# Editing a minibinder against the enamine deaminase RidA

The target is the bacterial enamine deaminase RidA. The binding site is a surface formed by two helical segments and their neighbouring loops.

Target sequence: MNEAELNAGLCATPQYRYADRLGDRLFVAGQVPLDSHGHLVGPQDPGAQALQCLRNLEQLLAVHEFQVKDIRQLVVYVIGDQASLSAAWSAVAGWFGGQVPPATLLGVAGLGYVGQLVEIDATVIKA

Starting binder, 63 residues: MTKEEGDKLAEEYKEEYLKNNPDAKSVIALYSISQDPEDPRDYILLYVEYKDGGYDHIYYYLN

Folding the sequences together gives this model.
Amino acid sequence: MNEAELNAGLCATPQYRYADRLGDRLFVAGQVPLDSHGHLVGPQDPGAQALQCLRNLEQLLAVHEFQVKDIRQLVVYVIGDQASLSAAWSAVAGWFGGQVPPATLLGVAGLGYVGQLVEIDATVIKA
Amino acid sequence: MTKEEGDKLAEEYKEEYLKNNPDAKSVIALYSISQDPEDPRDYILLYVEYKDGGYDHIYYYLN
């Protein structure tokens, strides 16, 4: 049950937990570009999808009393060609104001939701 | 237009939005080349976060 997460505007995930907190660390599920109703944001737009993933991550962190500054590492998964990778990365860089935590950007063959082009994983630890 | 021209235009949209919308906390602007075969228009995407915690994706189609 993720009632606080639903109240913060994250869509329901009946098959898995969004997050698992252990002390000063928050283990997070990979963030997907769905809005609070489970609808894909930014069809065919990896930049828009990356922004929605990061918005969802920020809300998840806030629910669990973490902050964006607690993101220690990112992995950005993108379906598509080099242009799609670049578009997703431009969005990530813009989100962090050019101060992205250590990050990996990868092209992948597929992701879990229909139309999904971007997924973002994070390592989250309070200082 | 070129990527450089598009990026410059995106920054102009960002600055104008912040000027005209005092409840906006921050804006990220991207020039997006359409990948939709049924709608070939490029656009500026504004991702806006508001001081009250809300957010929006706003599309300004070019052409």

One side of the site includes target A48, L51, Q52 and R55, preceded by a loop carrying V41, Q44 and D45. The other runs from target A83 to W95. The binder lays three strands across this surface.

All structures and binding outcomes described here are computed predictions, not experimental observations. Each step edits the reference, meaning the best binder so far.

## Step 1: I28V

Binder I28, on the first strand, rests against target L51, G94 and W95. The I28V variant is predicted to bind far more strongly than the starting design, and it becomes the reference. Valine keeps target L51 and G94 but loses W95. Removing one carbon while retaining a β-branched side chain may let the strand sit more comfortably, although the contacts do not explain so large a gain.

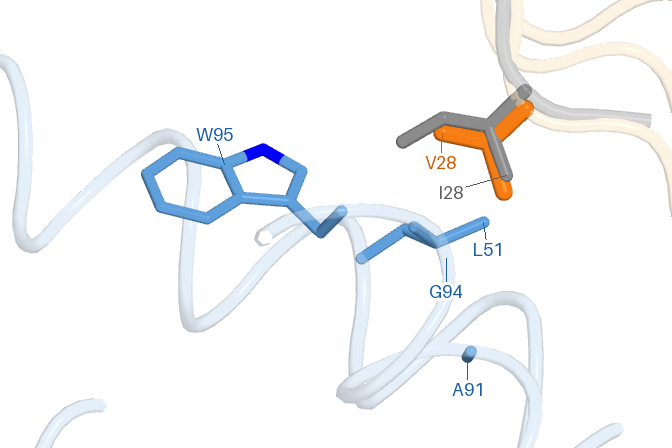
I28V beside target L51, A91, G94 and W95, with the old side chain gray, the new one orange and target residues blue. The close-ups each come from a single predicted structure, whose polar contacts are dashed; the text counts only contacts that most of the models share.

## Step 2: Y47F, G54A and Y59F

Binder Y47, on the second strand, lies against target L51, R55 and W95. On the third strand, G54 grazes target R55, and Y59 grazes target G42, D45 and A48. The computed call is far worse, and the reference stays. No reliable binding arrangement emerges. The lost hydroxyls or the added methyl could be responsible, but their effects cannot be separated.

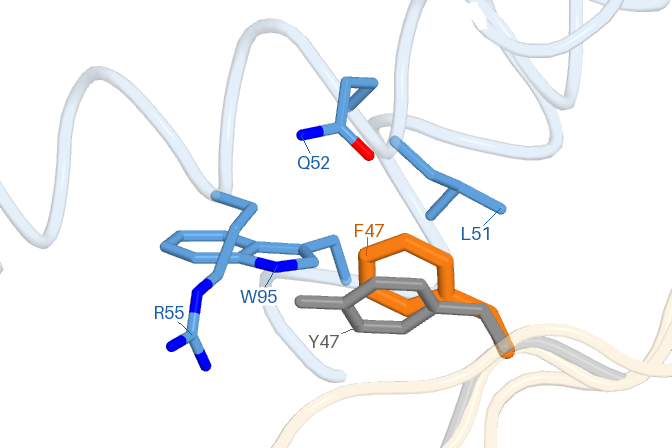
Y47F, superimposed on the reference pose, with target L51, Q52, R55 and W95.

## Step 3: G53I and Y59R

Binder G53, on the third strand, hydrogen-bonds through its backbone to target R55, while Y59 lightly contacts target G42, D45 and A48. In the model, these edits render the binder much less sticky toward the target, and both are dropped. The variant cannot be placed with confidence. Isoleucine may disfavor a backbone shape that glycine allows, or arginine may be a poor substitute for the ring.

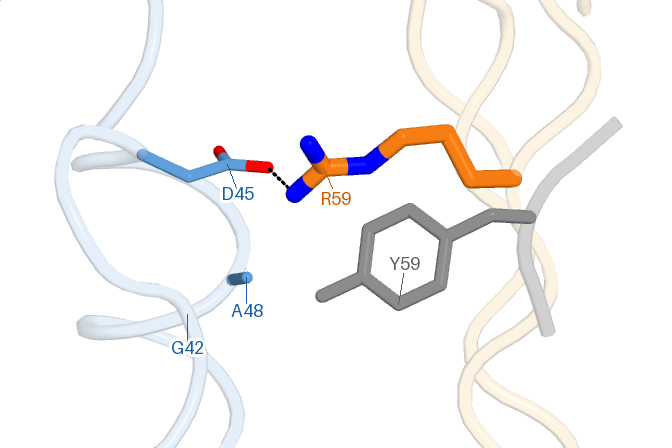
Y59R with target G42, D45 and A48.

## Step 4: D36S

Binder D36 sits in a loop and forms a backbone hydrogen bond with target Q44. If D36S goes ahead, the reference is expected to remain the better binder, so aspartate stays. Serine only brushes target Q44. Because the lost bond involves the backbone, the aspartate side chain may act indirectly, by shaping the loop.

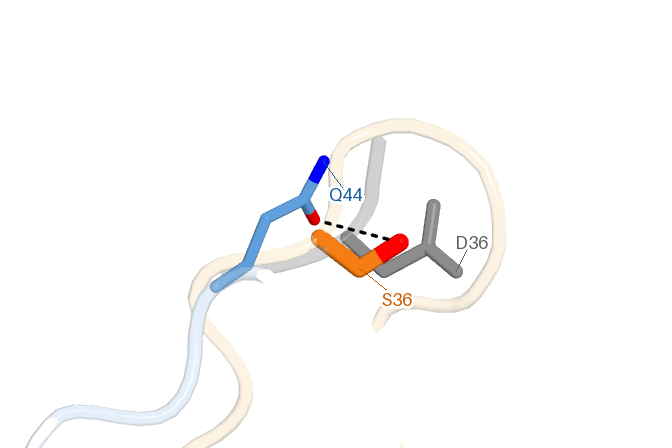
D36S with target Q44.

## Step 5: D36N, L45I and E49D

Binder D36 bonds to target Q44. On the second strand, L45 meets target A48, and E49 lies near the similarly charged target E58. Predicted binding of this variant is far weaker than that of the reference, which is retained. With no dependable pose, the cause is unresolved, although an altered loop or new branching at binder position 45 could disturb the fit.

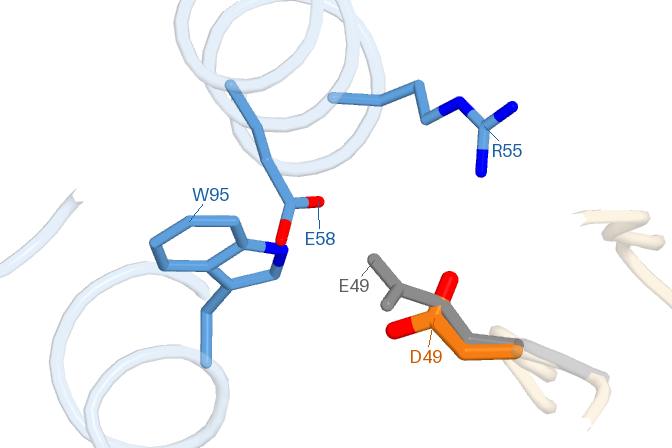
E49D, superimposed on the reference pose, with target R55, E58 and W95.

## Step 6: L45A and Y55L

Binder L45 covers target A48. Binder Y55, on the third strand, hydrogen-bonds to target Q52 and lies along target Q52 and R55. The model's verdict is far worse, and neither edit is kept. The variant has no trustworthy placement. Both side chains shrink, so the combined loss of packing surface is a plausible cause.

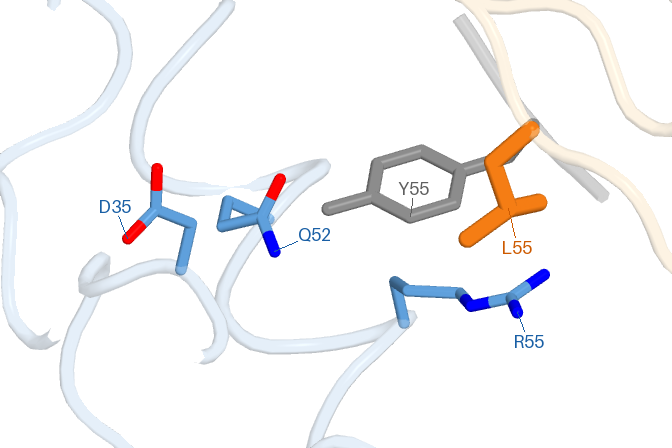
Y55L, overlaid on the reference pose, with target D35, Q52 and R55.

## Step 7: S32N, Y47F and Y55F

Binder S32, on the first strand, skims target D45. Binder Y47 contacts target L51, R55 and W95, and Y55 engages target Q52 and R55. Together the edits leave the binder with far lower predicted affinity, and they are discarded. The bound arrangement is uncertain. Y47F also appears in step 2, which suggests that its hydroxyl matters, but neither step isolates it.

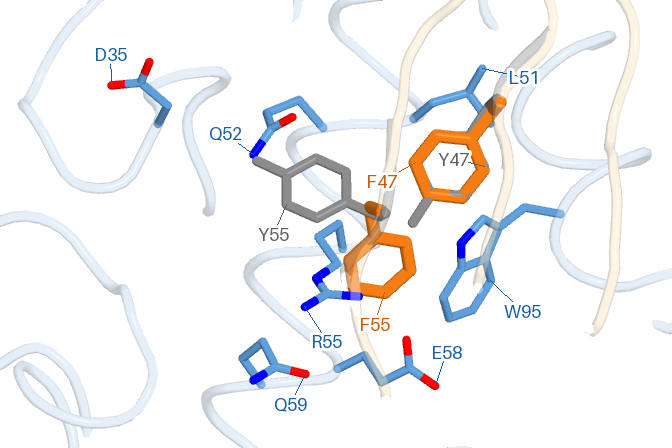
Y47F and Y55F, overlaid on the reference pose, with target D35, L51, Q52, R55, E58, Q59 and W95.

## Step 8: P37V, G54V and Y55K

Binder loop residue P37 grazes target Q44, G54 grazes target R55, and Y55 lies across target Q52 and R55. With these edits made, the reference is predicted to be the better binder by a wide margin, and it stays. No clear pose is found. Removing a rigid proline, a flexible glycine and an aromatic ring at once could upset both backbone shape and packing.

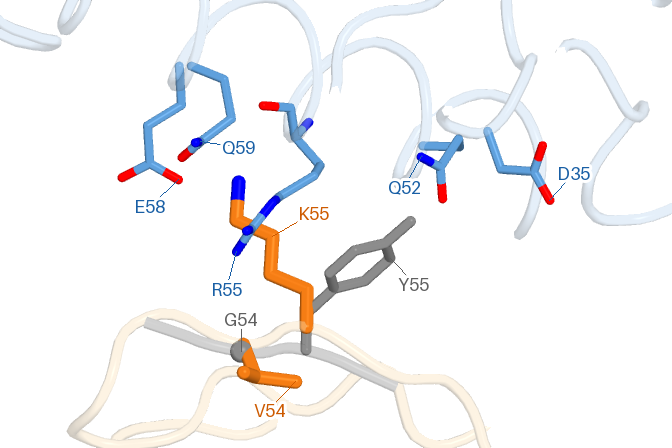
Y55K and G54V, superimposed on the reference pose, with target D35, Q52, R55, E58 and Q59.

## Step 9: E49D and H57Y

Binder E49 holds its negative charge near target E58. Binder H57, on the third strand, touches target V41 and A48 and hydrogen-bonds to target Q52. This variant's modelled binding is stronger than that of the reference, and both edits are carried forward.

Binder D49 forms a salt bridge with target R55. Binder Y57 packs against target V41 and L51, keeps a hydrogen bond to target Q52 and adds one to its backbone. In the binder loop, Q35 gains packing with target P46 and a hydrogen bond to target S84, while D36 settles against target Q44. Trading repulsion for attraction probably helps, as may the longer reach of tyrosine, but the credit belongs to the pair.

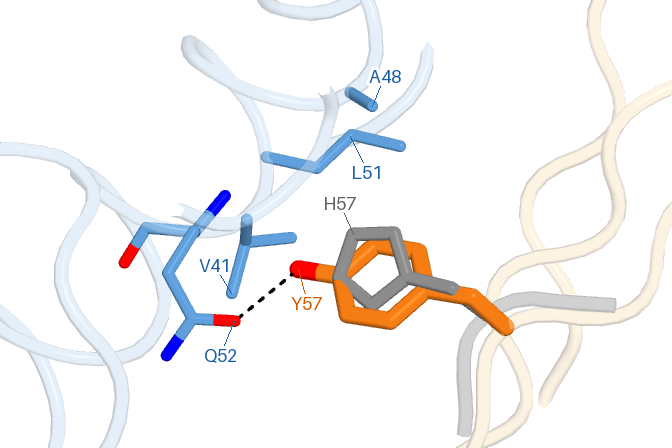
H57Y with target V41, A48, L51 and Q52.

## Step 10: Y55L

Binder Y55 still hydrogen-bonds to target Q52 and rests on target Q52 and R55. The predicted call for Y55L is no real difference, so tyrosine stays. Leucine keeps only the packing with target R55. Binder Y47 also loses a hydrogen bond to target R55, and Y57 loses contact with target L51. Nonpolar contact along the arginine side chain seems sufficient at this position in this background.

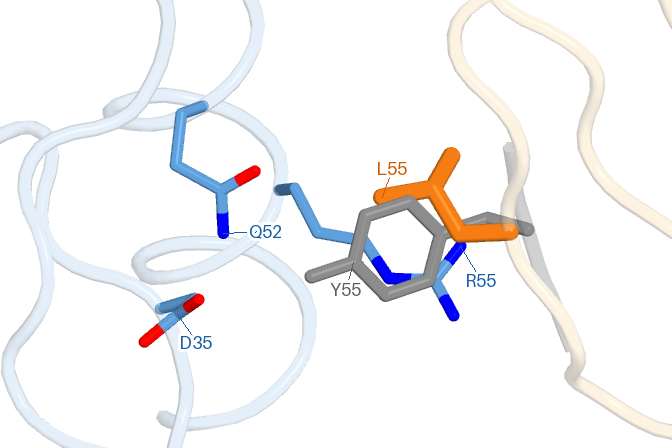
Y55L with target D35, Q52 and R55.

## Step 11: V28I

Binder V28 touches target L51 and G94, and this edit restores the starting residue. V28I leaves the modelled binder about as sticky as before, and valine is retained. Isoleucine regains target W95 without evident benefit. Set against step 1, this suggests that the advantage of valine depends on the rest of the interface, which now includes binder D49 and Y57.

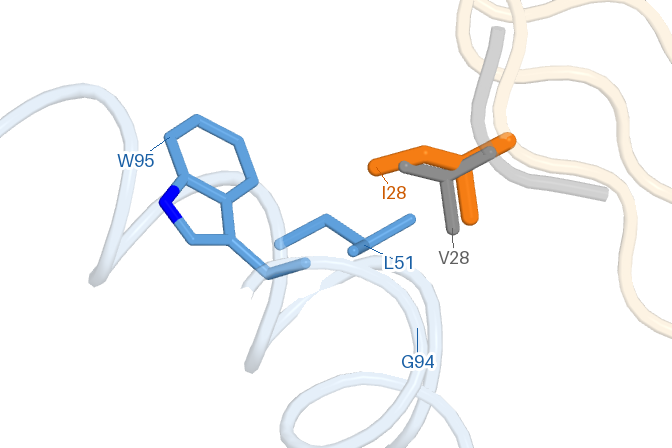
V28I with target L51, G94 and W95.

## Step 12: K3Q, V28I and S32Q

Binder K3, in the helix, has no stable target contact. Binder V28 meets target L51 and G94, and S32 skims target D45. If these edits go ahead, the reference is expected to be roughly matched, so it stands.

Binder I28 contacts target G94 and W95, Q32 brushes target D45, G47, A87 and S90, and Q3 stays unengaged. Binder Q35 gains packing with target A83 and S84, and Y59 bonds to target D45, but binder L30 loses target G47 and S90. The gains and losses may cancel.

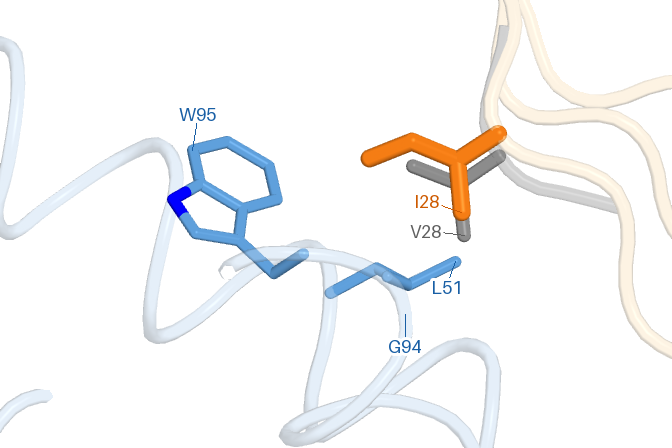
V28I beside target L51, G94 and W95.

## Step 13: D49G and G54H

Binder D49 forms the salt bridge with target R55, which binder G54 only grazes. Binding of this variant is predicted to be weaker than that of the reference, and the edits are dropped. Neither new residue holds a steady contact. Binder Y47 loses its bond to target R55, and Q35 loses target P46. The missing charge pair is a likely contributor, though G54H may share responsibility.

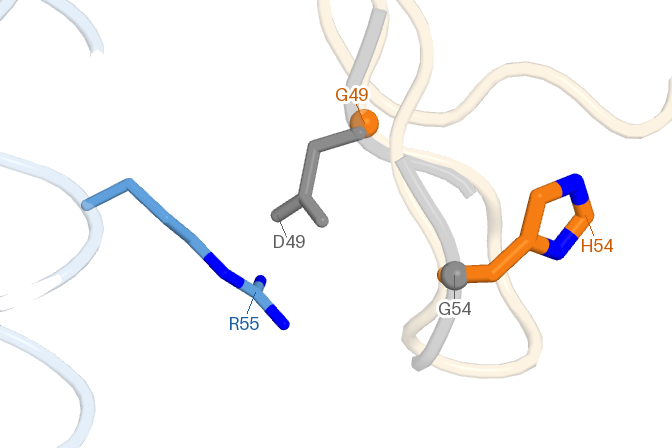
D49G and G54H with target R55.

## Step 14: D36L

Binder D36 leans against target Q44. The computed verdict on D36L is worse, and aspartate remains. Leucine still contacts target Q44, but the adjacent binder Q35 loses its packing with target P46 and its bond to target S84. As with serine in step 4, the result fits a role for aspartate in positioning the loop.

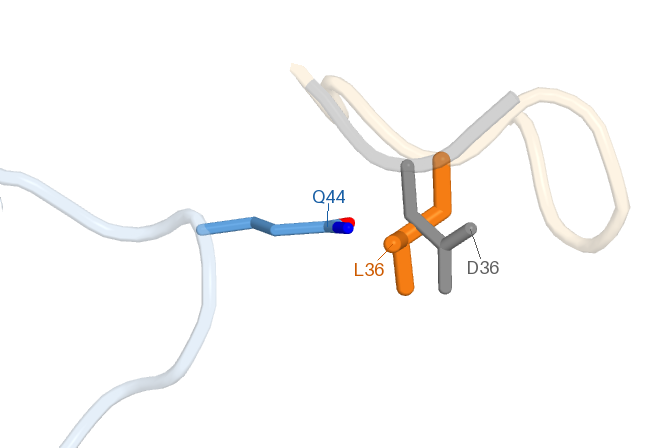
D36L with target Q44.

## Step 15: V28W

Binder V28 sits against target L51 and G94. In the prediction, V28W makes the binder far less sticky, and the reference is unchanged. No reliable pose results. A surface glycine lets a partner approach closely, so a space that accepts valine or isoleucine probably cannot hold an indole ring.

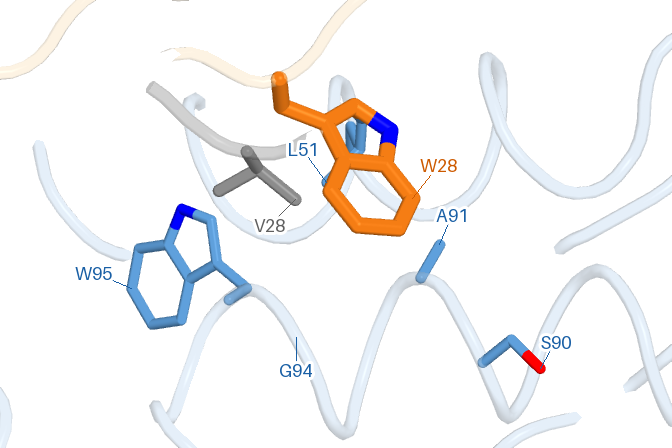
V28W with target L51, S90, A91, G94 and W95.

## Step 16: S32Q, D42N and D56E

Binder S32 lightly touches target D45, while binder D42, in a loop, and D56, on the third strand, make no consistent target contact. With these edits in place, the reference is predicted to be outperformed, and the variant replaces it.

Binder Q32 brushes target D45, G47, A87 and S90, whereas binder N42 and E56 remain unengaged. Binder V28 trades target L51 for W95, Q35 gains packing with target A83 and S84, and L30 loses target G47 and S90. Similar shifts accompany S32Q in step 12 without a gain, so the contacts do not explain the improvement, and no single edit can be credited.

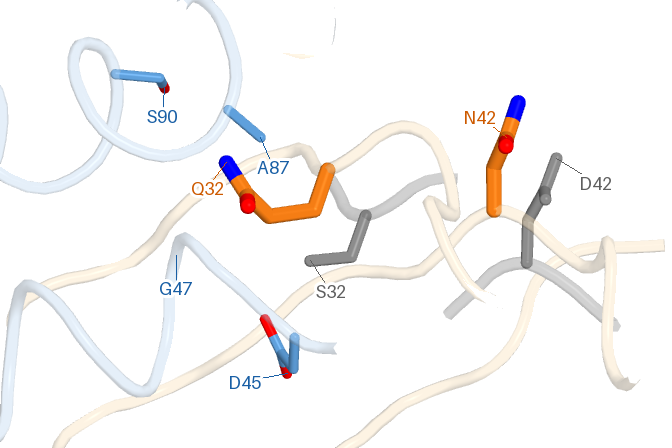
S32Q and D42N with target D45, G47, A87 and S90.

## The design with I28V, S32Q, D42N, E49D, D56E and H57Y

The step 16 variant is the best overall. Its interface is modelled with confidence, and it is predicted to bind far better than the starting design.

Final sequence: MTKEEGDKLAEEYKEEYLKNNPDAKSVVALYQISQDPEDPRNYILLYVDYKDGGYEYIYYYLN

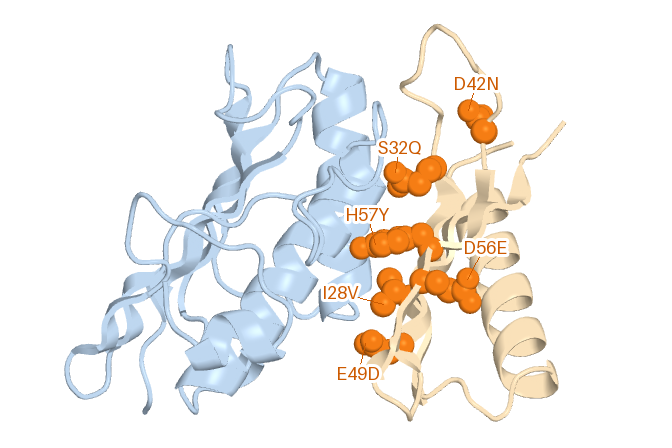
The whole final complex, with the target pale blue, the binder pale orange and side chains that differ from the start as orange spheres.

## What this target wants from a binder

The predictions favor a sheet with a modestly sized aliphatic centre. Binder V28, L30 and L45 cover target A48, L51, A91, G94 and W95. Binder position 28 suits valine, or isoleucine in the later background, but not tryptophan.

Around that centre, the favored design uses tyrosines, which can both pack and hydrogen-bond. Binder Y43 and Y59 bond to target D45, Y47 to target R55, and Y55 and Y57 to target Q52, although leucine can stand in at binder position 55. Binder D49, favored together with Y57, supplies a short acidic partner for target R55. At the edge, binder Q35 reaches target P46, A83 and S84, and the adjacent binder position 36 does better with aspartate than with serine or leucine.

The predictions disfavor combinations that remove binder D49, replace L45, Y47 or Y59, or enlarge G53 or G54, though none of those edits is tested alone.